Editing a nanobody against a Bacillales acetyltransferase

The surface this nanobody covers is a patch of loops and strands, where exposed hydrophobic side chains lie among polar and acidic ones. It belongs to a GNAT acetyltransferase domain-containing protein from Bacillales, and the sequence may represent just one domain. Nothing here was measured in a lab: every structure and every outcome comes from computational prediction.

Target sequence: MQYYKLQAEELKELGYLNNEVVFGIDQFIGNPNLFNKGYGTIMVCKFIELIINITDAEIIIVDPEFSNERAIRCYEKCGFTKVKTINNESALLMEFINTEI

Starting nanobody: QVQLQESGGGLVAAGGSLRLSCAASGNIDSIFSAGWYRQAPGKERELVASITSRGNTYYADSVKGRFTISRDNAKNTVYLAMASLKPEDTAVYYCAARPARRRKPVYLDKDRILYWGQGTQVTVSS

Predicted complex (target, then binder):
């Protein structure tokens, strides 16, 4: 998994405030078979903790395919909530809000 | 359901001051982040000031040093203190905010990340 900080244009496009510190996770690197055995949940939760500990992230987002129920449930178990569909309704924007600030 | 209500707008002479308030109500524990936008006639809505969950602030170049955003989480209220007002500051000012406790995954055709108030008019006479 890799992570990246959203730029101002991406924040505006998605409807976030201009100076919110939002990080995305690149899920294309993940192994889908690990999600089926519950290892994906553990890895995702640990990766979120890493991002929060090493960055100033306020919000972390993911955008699984809308039909990918296992990934969505995995993210929900890690504290993500559904926000809206994006990319012509092919993906689901989900977010984790860092409340430890 | 969260509702935002702005107040404190009005008519003021150039050089004067105003303080806008934005009270949040409904299913909300606290304000996570908030901002003030403004829209003058014939212009696009622009972000004027914002405050994040960590307390970091942003100000548009046109208002730096004159405007201050703040919040009172005990009252679920966001403020915009406006000083040294100019005629160019004349606009409808809108509050936008994200609540801390509002997590509902069941209504996906609501694509709202921020809640918005109805706006309050600020008019600065020369």
């Amino acid at each position: 998994m890799q992570y990246y900080k959203l730029q101002a244009e991406e924040l505006k496009e998605l409807g976030y405030l201009n100076n919110e510190v939002v990080f995305g996770i690149d899920q294309f690197i993940g192994n889908p078979n690990l999600f089926n055995k519950g290892y994906g949940t553990i890895m995702v939760c640990k990766f979120i903790e890493l991002i929060i500990n090493i960055t100033d992230a306020e919000i972390i987002i993911v955008d699984p395919e809308f039909s990918n129920e296992r990934a969505i449930r995995c993210y929900e178990k890690c504290g993500f909530t559904k926000v809206k569909t994006i990319n012509n309704e092919s993906a689901l924007l989900m977010e984790f809000i860092n409340t430890e600030i | 359901q969260v509702q935002l209500q702005e107040s404190g707008g009005g008519l003021v002479a150039a050089g004067g001051s105003l303080r806008l308030s934005c009270a949040a109500s409904g299913n909300i524990d606290s304000i996570f982040s908030a901002g003030w936008y403004r829209q003058a006639p014939g212009k696009e809505r622009e972000l004027v000031a914002s405050i994040t969950s960590r307390g970091n602030t942003y100000y548009a170049d046109s208002v730096k040093g004159r405007f201050t955003i703040s919040r009172d989480n005990a009252k679920n209220t966001v403020y915009l203190a406006m000083a040294s007002l100019k005629p160019e500051d004349t606009a409808v000012y809108y509050c936008a905010a994200r609540p801390a406790r509002r997590r509902k995954p069941v209504y996906l055709d609501k694509d709202r990340i921020l809640y918005w108030g109805q706006g309050t008019q600020v008019t600065v006479s020369s």

Numbering runs sequentially along each chain and follows no antibody scheme. At the outset, the binder's three variable loops (CDR1, CDR2 and CDR3) and its framework meet the target's Gly15–Glu20 and Asp56–Glu58 loop segments, along with strand residues such as Ile59, Val83, Glu95 and Ile97. Each mutant is built on, and compared with, the best design so far, called the incumbent. Edits are always in the binder.

Mutant 1. What does Phe32→Arg do in CDR1? Result: the modelled interaction gets weaker, and the starting design remains the incumbent. Phe32 rests against the target's Ile59 and Ile97, whereas the mutant cannot be placed reliably on the target. Two isoleucines offer a good surface to an aromatic ring and probably a poor one to a charged group.

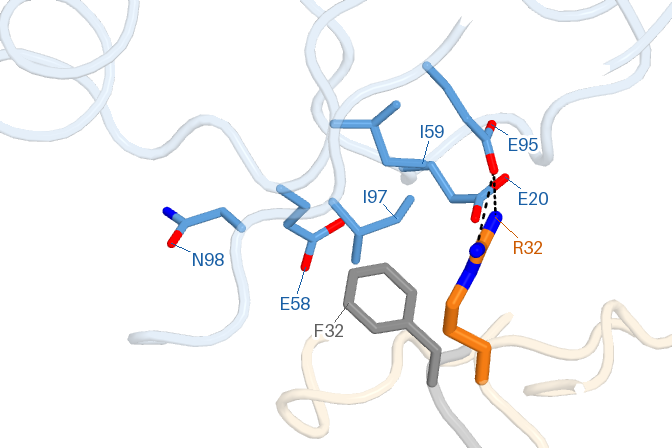
Phe32→Arg near target Glu58, Ile59, Glu95 and Ile97, with the old side chain gray, the new one orange and target residues blue. These views use one predicted model apiece and draw its polar contacts as dashes; the text counts only contacts that most of the models share.

Mutant 2. How does Arg103→Ser in CDR3 fare? Result: computed binding is essentially unchanged, and the edit is not kept. Neither side chain holds a lasting contact with the target, which may explain the indifference. Elsewhere, binder Arg98 comes to lie against target Ile59, to no evident benefit.

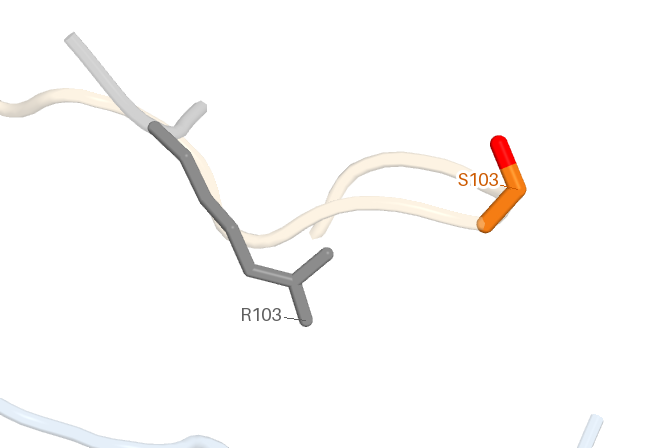
Arg103→Ser, with the old binder laid onto the new pose and no target residue near enough to draw.

Mutant 3. What follows from pairing Ala34→Leu in CDR1 with Ile113→Trp in CDR3? Result: a predicted loss, so both are dropped. In the incumbent, Ala34 just grazes target Leu17, and Ile113 nestles against target Gly15, Tyr16 and Val83. The mutant has no dependable pose. Both edits add bulk, so crowding is plausible, but neither can be singled out.

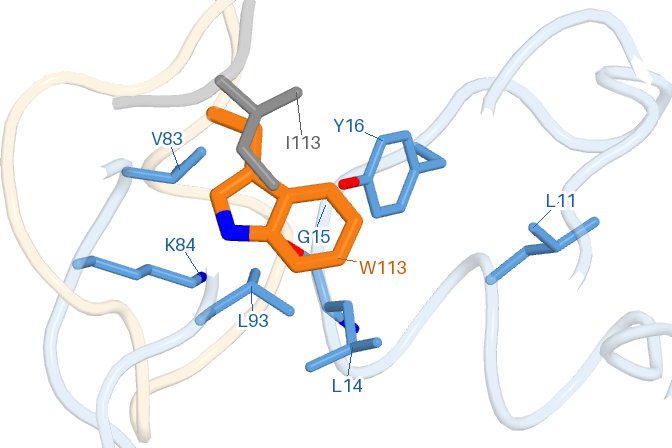
Ile113→Trp laid onto the earlier pose, near target Gly15, Tyr16, Val83 and Leu93.

Mutant 4. What about Ile113→Phe on its own? Result: computed binding goes down, and the incumbent stays. The position of the mutant on the target is uncertain, so the ring's contacts cannot be read. Both residues are hydrophobic, which suggests that shape matters beside target Gly15, Tyr16 and Val83, and that a broad ring fits less well than isoleucine.

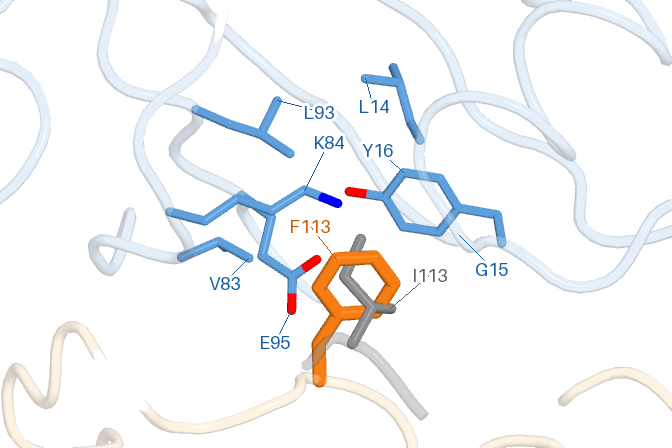
Ile113→Phe beside target Gly15, Tyr16, Val83 and Leu93.

Mutant 5. How does CDR2 respond to Ser50→Ala with Arg54→Leu? Result: the pair is predicted to destabilize the complex and is discarded. Ser50 touches target Leu17 and hydrogen-bonds to target Asn19. Arg54 bonds to the backbone of target Asp56 and Ala57, and lies along Asp56, Glu58 and Ile101. No reliable pose emerges for the mutant. Neither replacement side chain can hydrogen-bond, and either loss could be responsible.

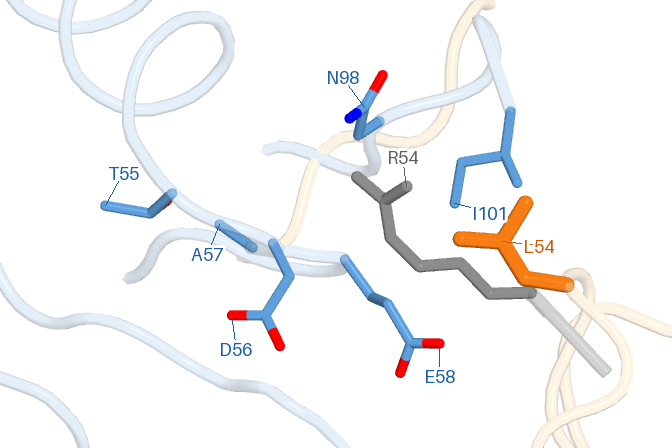
Arg54→Leu laid onto the earlier pose, near target Asp56, Ala57, Glu58 and Ile101.

Mutant 6. What happens with Tyr58→Phe in CDR2 and Pro105→Val in CDR3? Result: the modelled interaction weakens, and neither edit survives. Tyr58 leans on target Asn19, Pro105 has no consistent partner, and the mutant's placement is uncertain. One edit removes a hydroxyl and the other a restraint on the backbone, but the contacts do not reveal which matters.

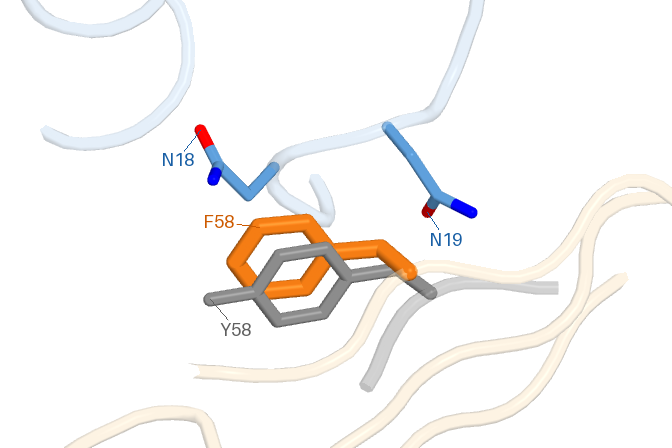
Tyr58→Phe beside target Asn18 and Asn19.

Mutant 7. Where does Ala34→Ile in CDR1 together with Ser50→Ala in CDR2 lead? Result: to a predicted loss, leaving the incumbent in place. Both original residues sit by target Leu17, and the mutant yields no trustworthy pose. Isoleucine may crowd that spot, or the serine's bond to target Asn19 may be missed. Each position has now appeared in two unfavorable pairs, but neither has been edited alone.

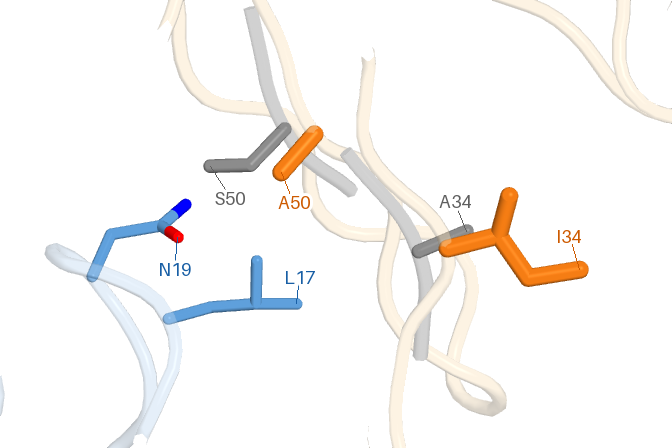
Ser50→Ala and Ala34→Ile laid onto the earlier pose, near target Leu17 and Asn19.

Mutant 8. What does Leu114→Tyr do in CDR3? Result: a large predicted gain, and this mutant becomes the incumbent. Leucine touches only target Leu17. Tyrosine keeps that contact, reaches target Tyr16, and hydrogen-bonds to both the Leu17 backbone and Glu20. A ring tipped with a hydroxyl seems well matched to this mix of hydrophobic and polar groups. Binder Leu47 also settles against Leu17, while binder Ile113 leaves target Val83.

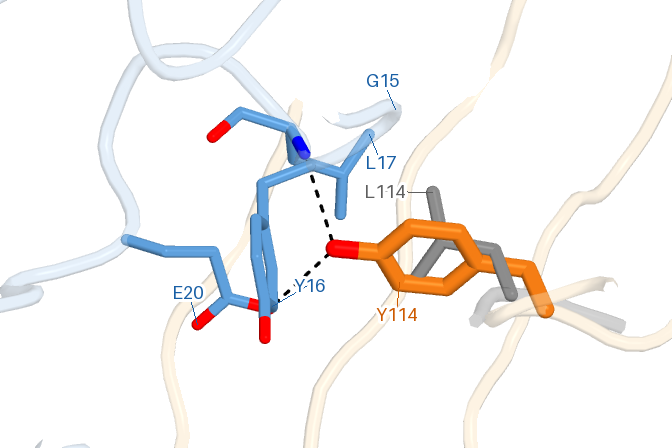
Leu114→Tyr among target Gly15, Tyr16, Leu17 and Glu20.

Mutant 9. What is the effect of Ser53→Ala in CDR2? Result: computed binding goes up, and the new incumbent carries Ala53 with Tyr114. Ser53 hydrogen-bonds to target Glu58 in the starting design, but in the Tyr114 design it only brushes Glu58 and Ile101. Alanine sits against target Ile101, so a nonpolar group probably serves better than an idle hydroxyl. Binder Arg98 and Val106 also gain contacts, with target Ile97 and Lys82 respectively.

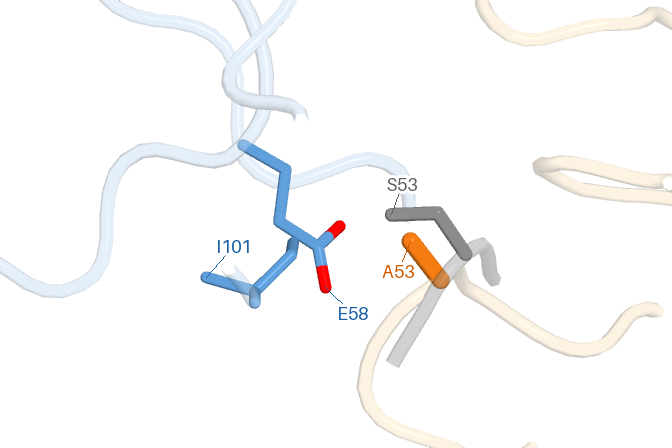
Ser53→Ala beside target Glu58 and Ile101.

Mutant 10. How do the CDR3 neighbors Ile113→Phe and Tyr114→Asp fare together? Result: the modelled interaction gets much weaker, and both are rejected. Position 113 shifts from target Gly15 and Tyr16 to Leu17, while Asp114 keeps none of the tyrosine's contacts. Binder Tyr37 and Leu47 lose Leu17, and binder Ser33 loses its bond to target Glu20. Aspartate is short and may be repelled by Glu20, but Phe113 was already unfavorable alone, so both may contribute.

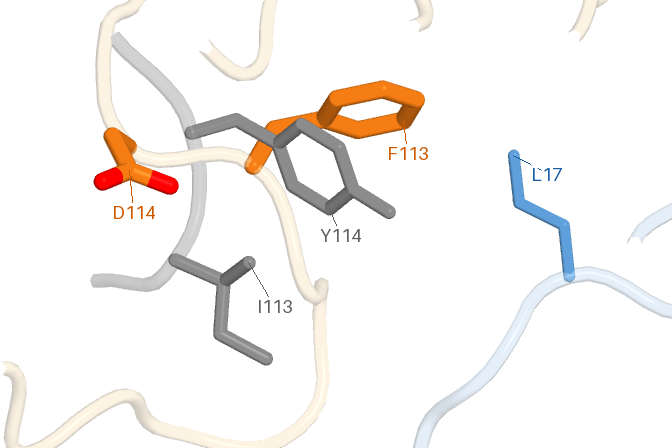
Ile113→Phe and Tyr114→Asp near target Leu17, with the old binder laid onto the new pose.

Mutant 11. What comes of Thr57→Ile in CDR2 plus Asp111→Glu in CDR3? Result: the combination is predicted to destabilize the complex, so the incumbent holds. Position 57 gives up a faint contact with target Asn19. Asp111 skims target Lys84 and Thr85, whereas the longer glutamate lies against Lys84, and binder Leu108 replaces Val106 on target Lys82. These small shifts do not explain the loss.

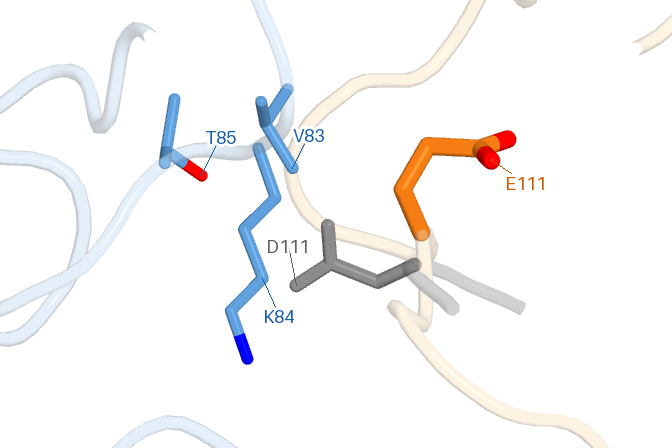
Asp111→Glu near target Val83, Lys84 and Thr85.

Mutant 12. What does Ser33→Met do in CDR1? Result: computed binding falls sharply, and serine stays. Ser33 hydrogen-bonds to target Glu20, a bond that methionine trades for contact with target Ile59. Binder Leu47 and Ser50 both come away from target Leu17, and binder Phe32 from target Glu58. The longer side chain apparently costs a useful bond and unsettles the surrounding fit.

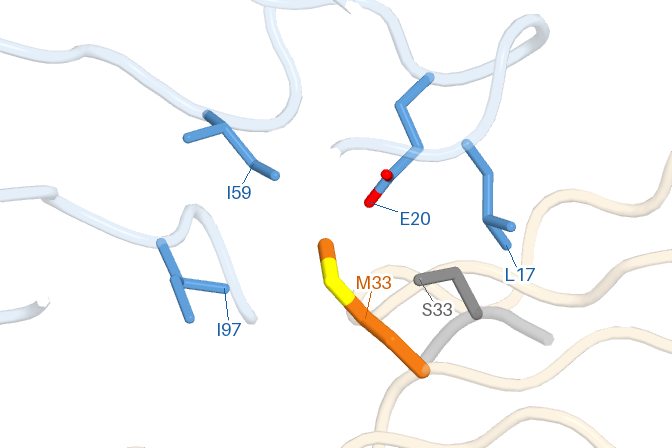
Ser33→Met among target Leu17, Glu20, Ile59 and Ile97.

Mutant 13. How does Tyr114→Thr in CDR3 compare? Result: a large predicted loss, and the edit is set aside. Tyrosine's contacts with target Tyr16, Leu17 and Glu20 give way to a complex with no reliable arrangement. Threonine has a hydroxyl too, but lacks the ring and the reach. Since leucine offers hydrophobic bulk alone and also does much worse, the site probably rewards having both.

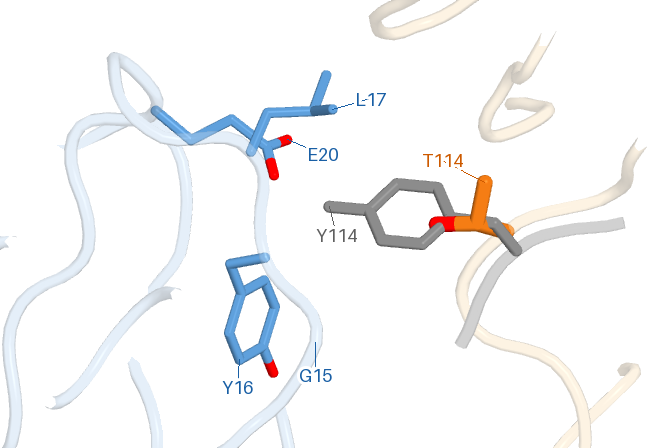
Tyr114→Thr beside target Gly15, Tyr16, Leu17 and Glu20.

Mutant 14. What happens when Ala53→Ile in CDR2 joins Leu108→Pro in CDR3? Result: the modelled interaction gets stronger, and both edits enter the incumbent alongside Tyr114. Ile53 lies against target Glu58 and Thr99 in place of Ile101. Binder Phe32 gains Thr99 and the Ser50 backbone bonds to target Asn19, although Arg98, Val106 and Ile113 each lose a contact. Leu108 touches the target in the starting design, but here neither it nor proline does so steadily. Isoleucine may fill space better, or proline may stiffen the loop, and their effects cannot be separated.

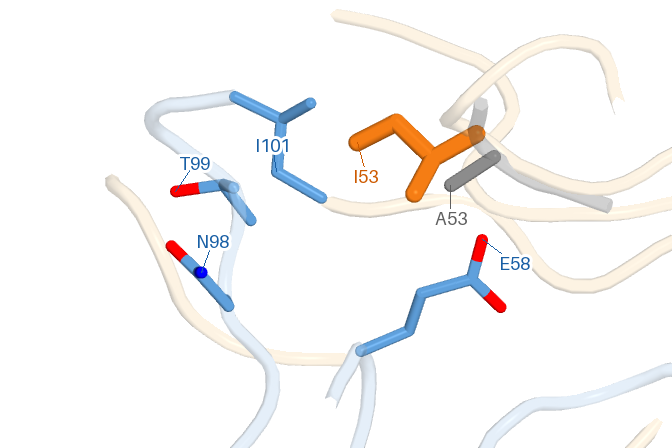
Ala53→Ile near target Glu58, Asn98, Thr99 and Ile101.

Mutant 15. What is the effect of Lys110→Tyr in CDR3? Result: it is predicted to destabilize the complex greatly, so lysine is retained. Lys110 has no regular partner, while tyrosine reaches target Val83. However, binder Leu47 loses target Leu17, and binder Arg103 loses a salt bridge that it makes with target Glu100 in the incumbent. The new contact may come at the price of shifting the loop.

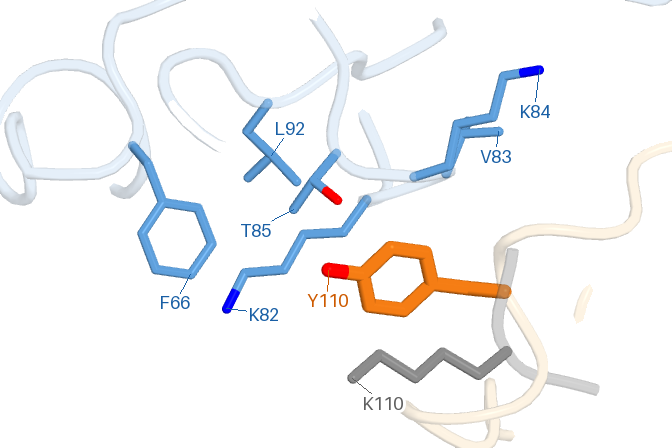
Lys110→Tyr near target Phe66, Lys82, Val83 and Leu92.

Mutant 16. How do Thr57→Ile in CDR2 and Ile113→Leu in CDR3 fare? Result: computed binding goes down, and the incumbent is unchanged. Position 57 grazes target Asn19 either way, and Leu113 adds target Gly15 to the existing Tyr16 and Val83 contacts. Further off, binder Tyr37 loses target Leu17, Arg54 its bond to the target's Asp56 backbone, and Tyr107 its packing against target Glu95. These losses may outweigh the gains, but neither edit is tested alone.

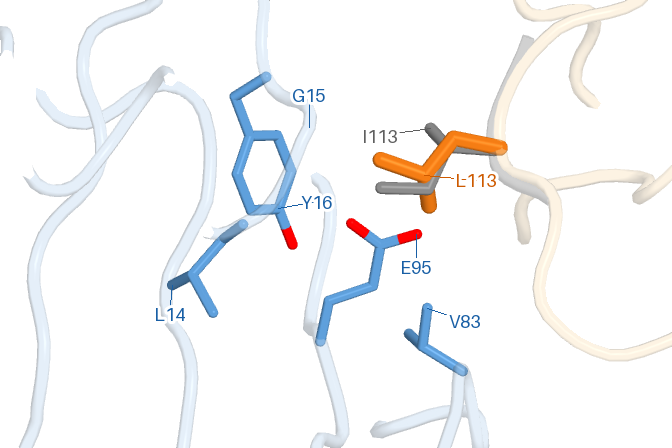
Ile113→Leu beside target Gly15, Tyr16, Val83 and Glu95.

The best design overall is mutant 14, which differs from the start by Ser53→Ile, Leu108→Pro and Leu114→Tyr. Its interface is modelled with confidence, and its predicted gain over the start is large.

Final nanobody: QVQLQESGGGLVAAGGSLRLSCAASGNIDSIFSAGWYRQAPGKERELVASITIRGNTYYADSVKGRFTISRDNAKNTVYLAMASLKPEDTAVYYCAARPARRRKPVYPDKDRIYYWGQGTQVTVSS

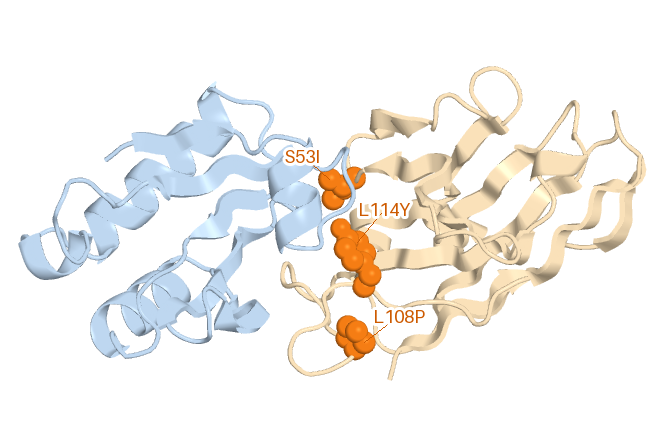
The whole final complex, with the target pale blue, the binder pale orange and the side chains that differ from the start as orange spheres.

What does this target want from a binder? Above all, the predictions favor close coverage of its Tyr16–Glu20 loop. Binder position 114 does best with tyrosine, which both packs and hydrogen-bonds there. Position 33 favors a small hydrogen-bonding serine facing target Glu20. Binder Tyr37, Leu47 and Ser50 gather around target Leu17, and Ser50 also bonds to Asn19.

Elsewhere, the predictions favor hydrophobic phenylalanine at binder position 32, over target Ile59 and Ile97, along with a nonpolar side chain at 53 and isoleucine at 113. Binder Thr52 and Arg54 bond to the target's Asp56–Glu58 loop, and Arg98 and Tyr107 engage target Glu95, though none of these four is tested individually.

The predictions argue against arginine at binder position 32, methionine at 33, aromatic rings at 113, short polar residues at 114 and tyrosine at 110. They also warn against judging an edit by its own new contact, since several mutants gain one while losing others around target Leu17 and show weaker computed binding.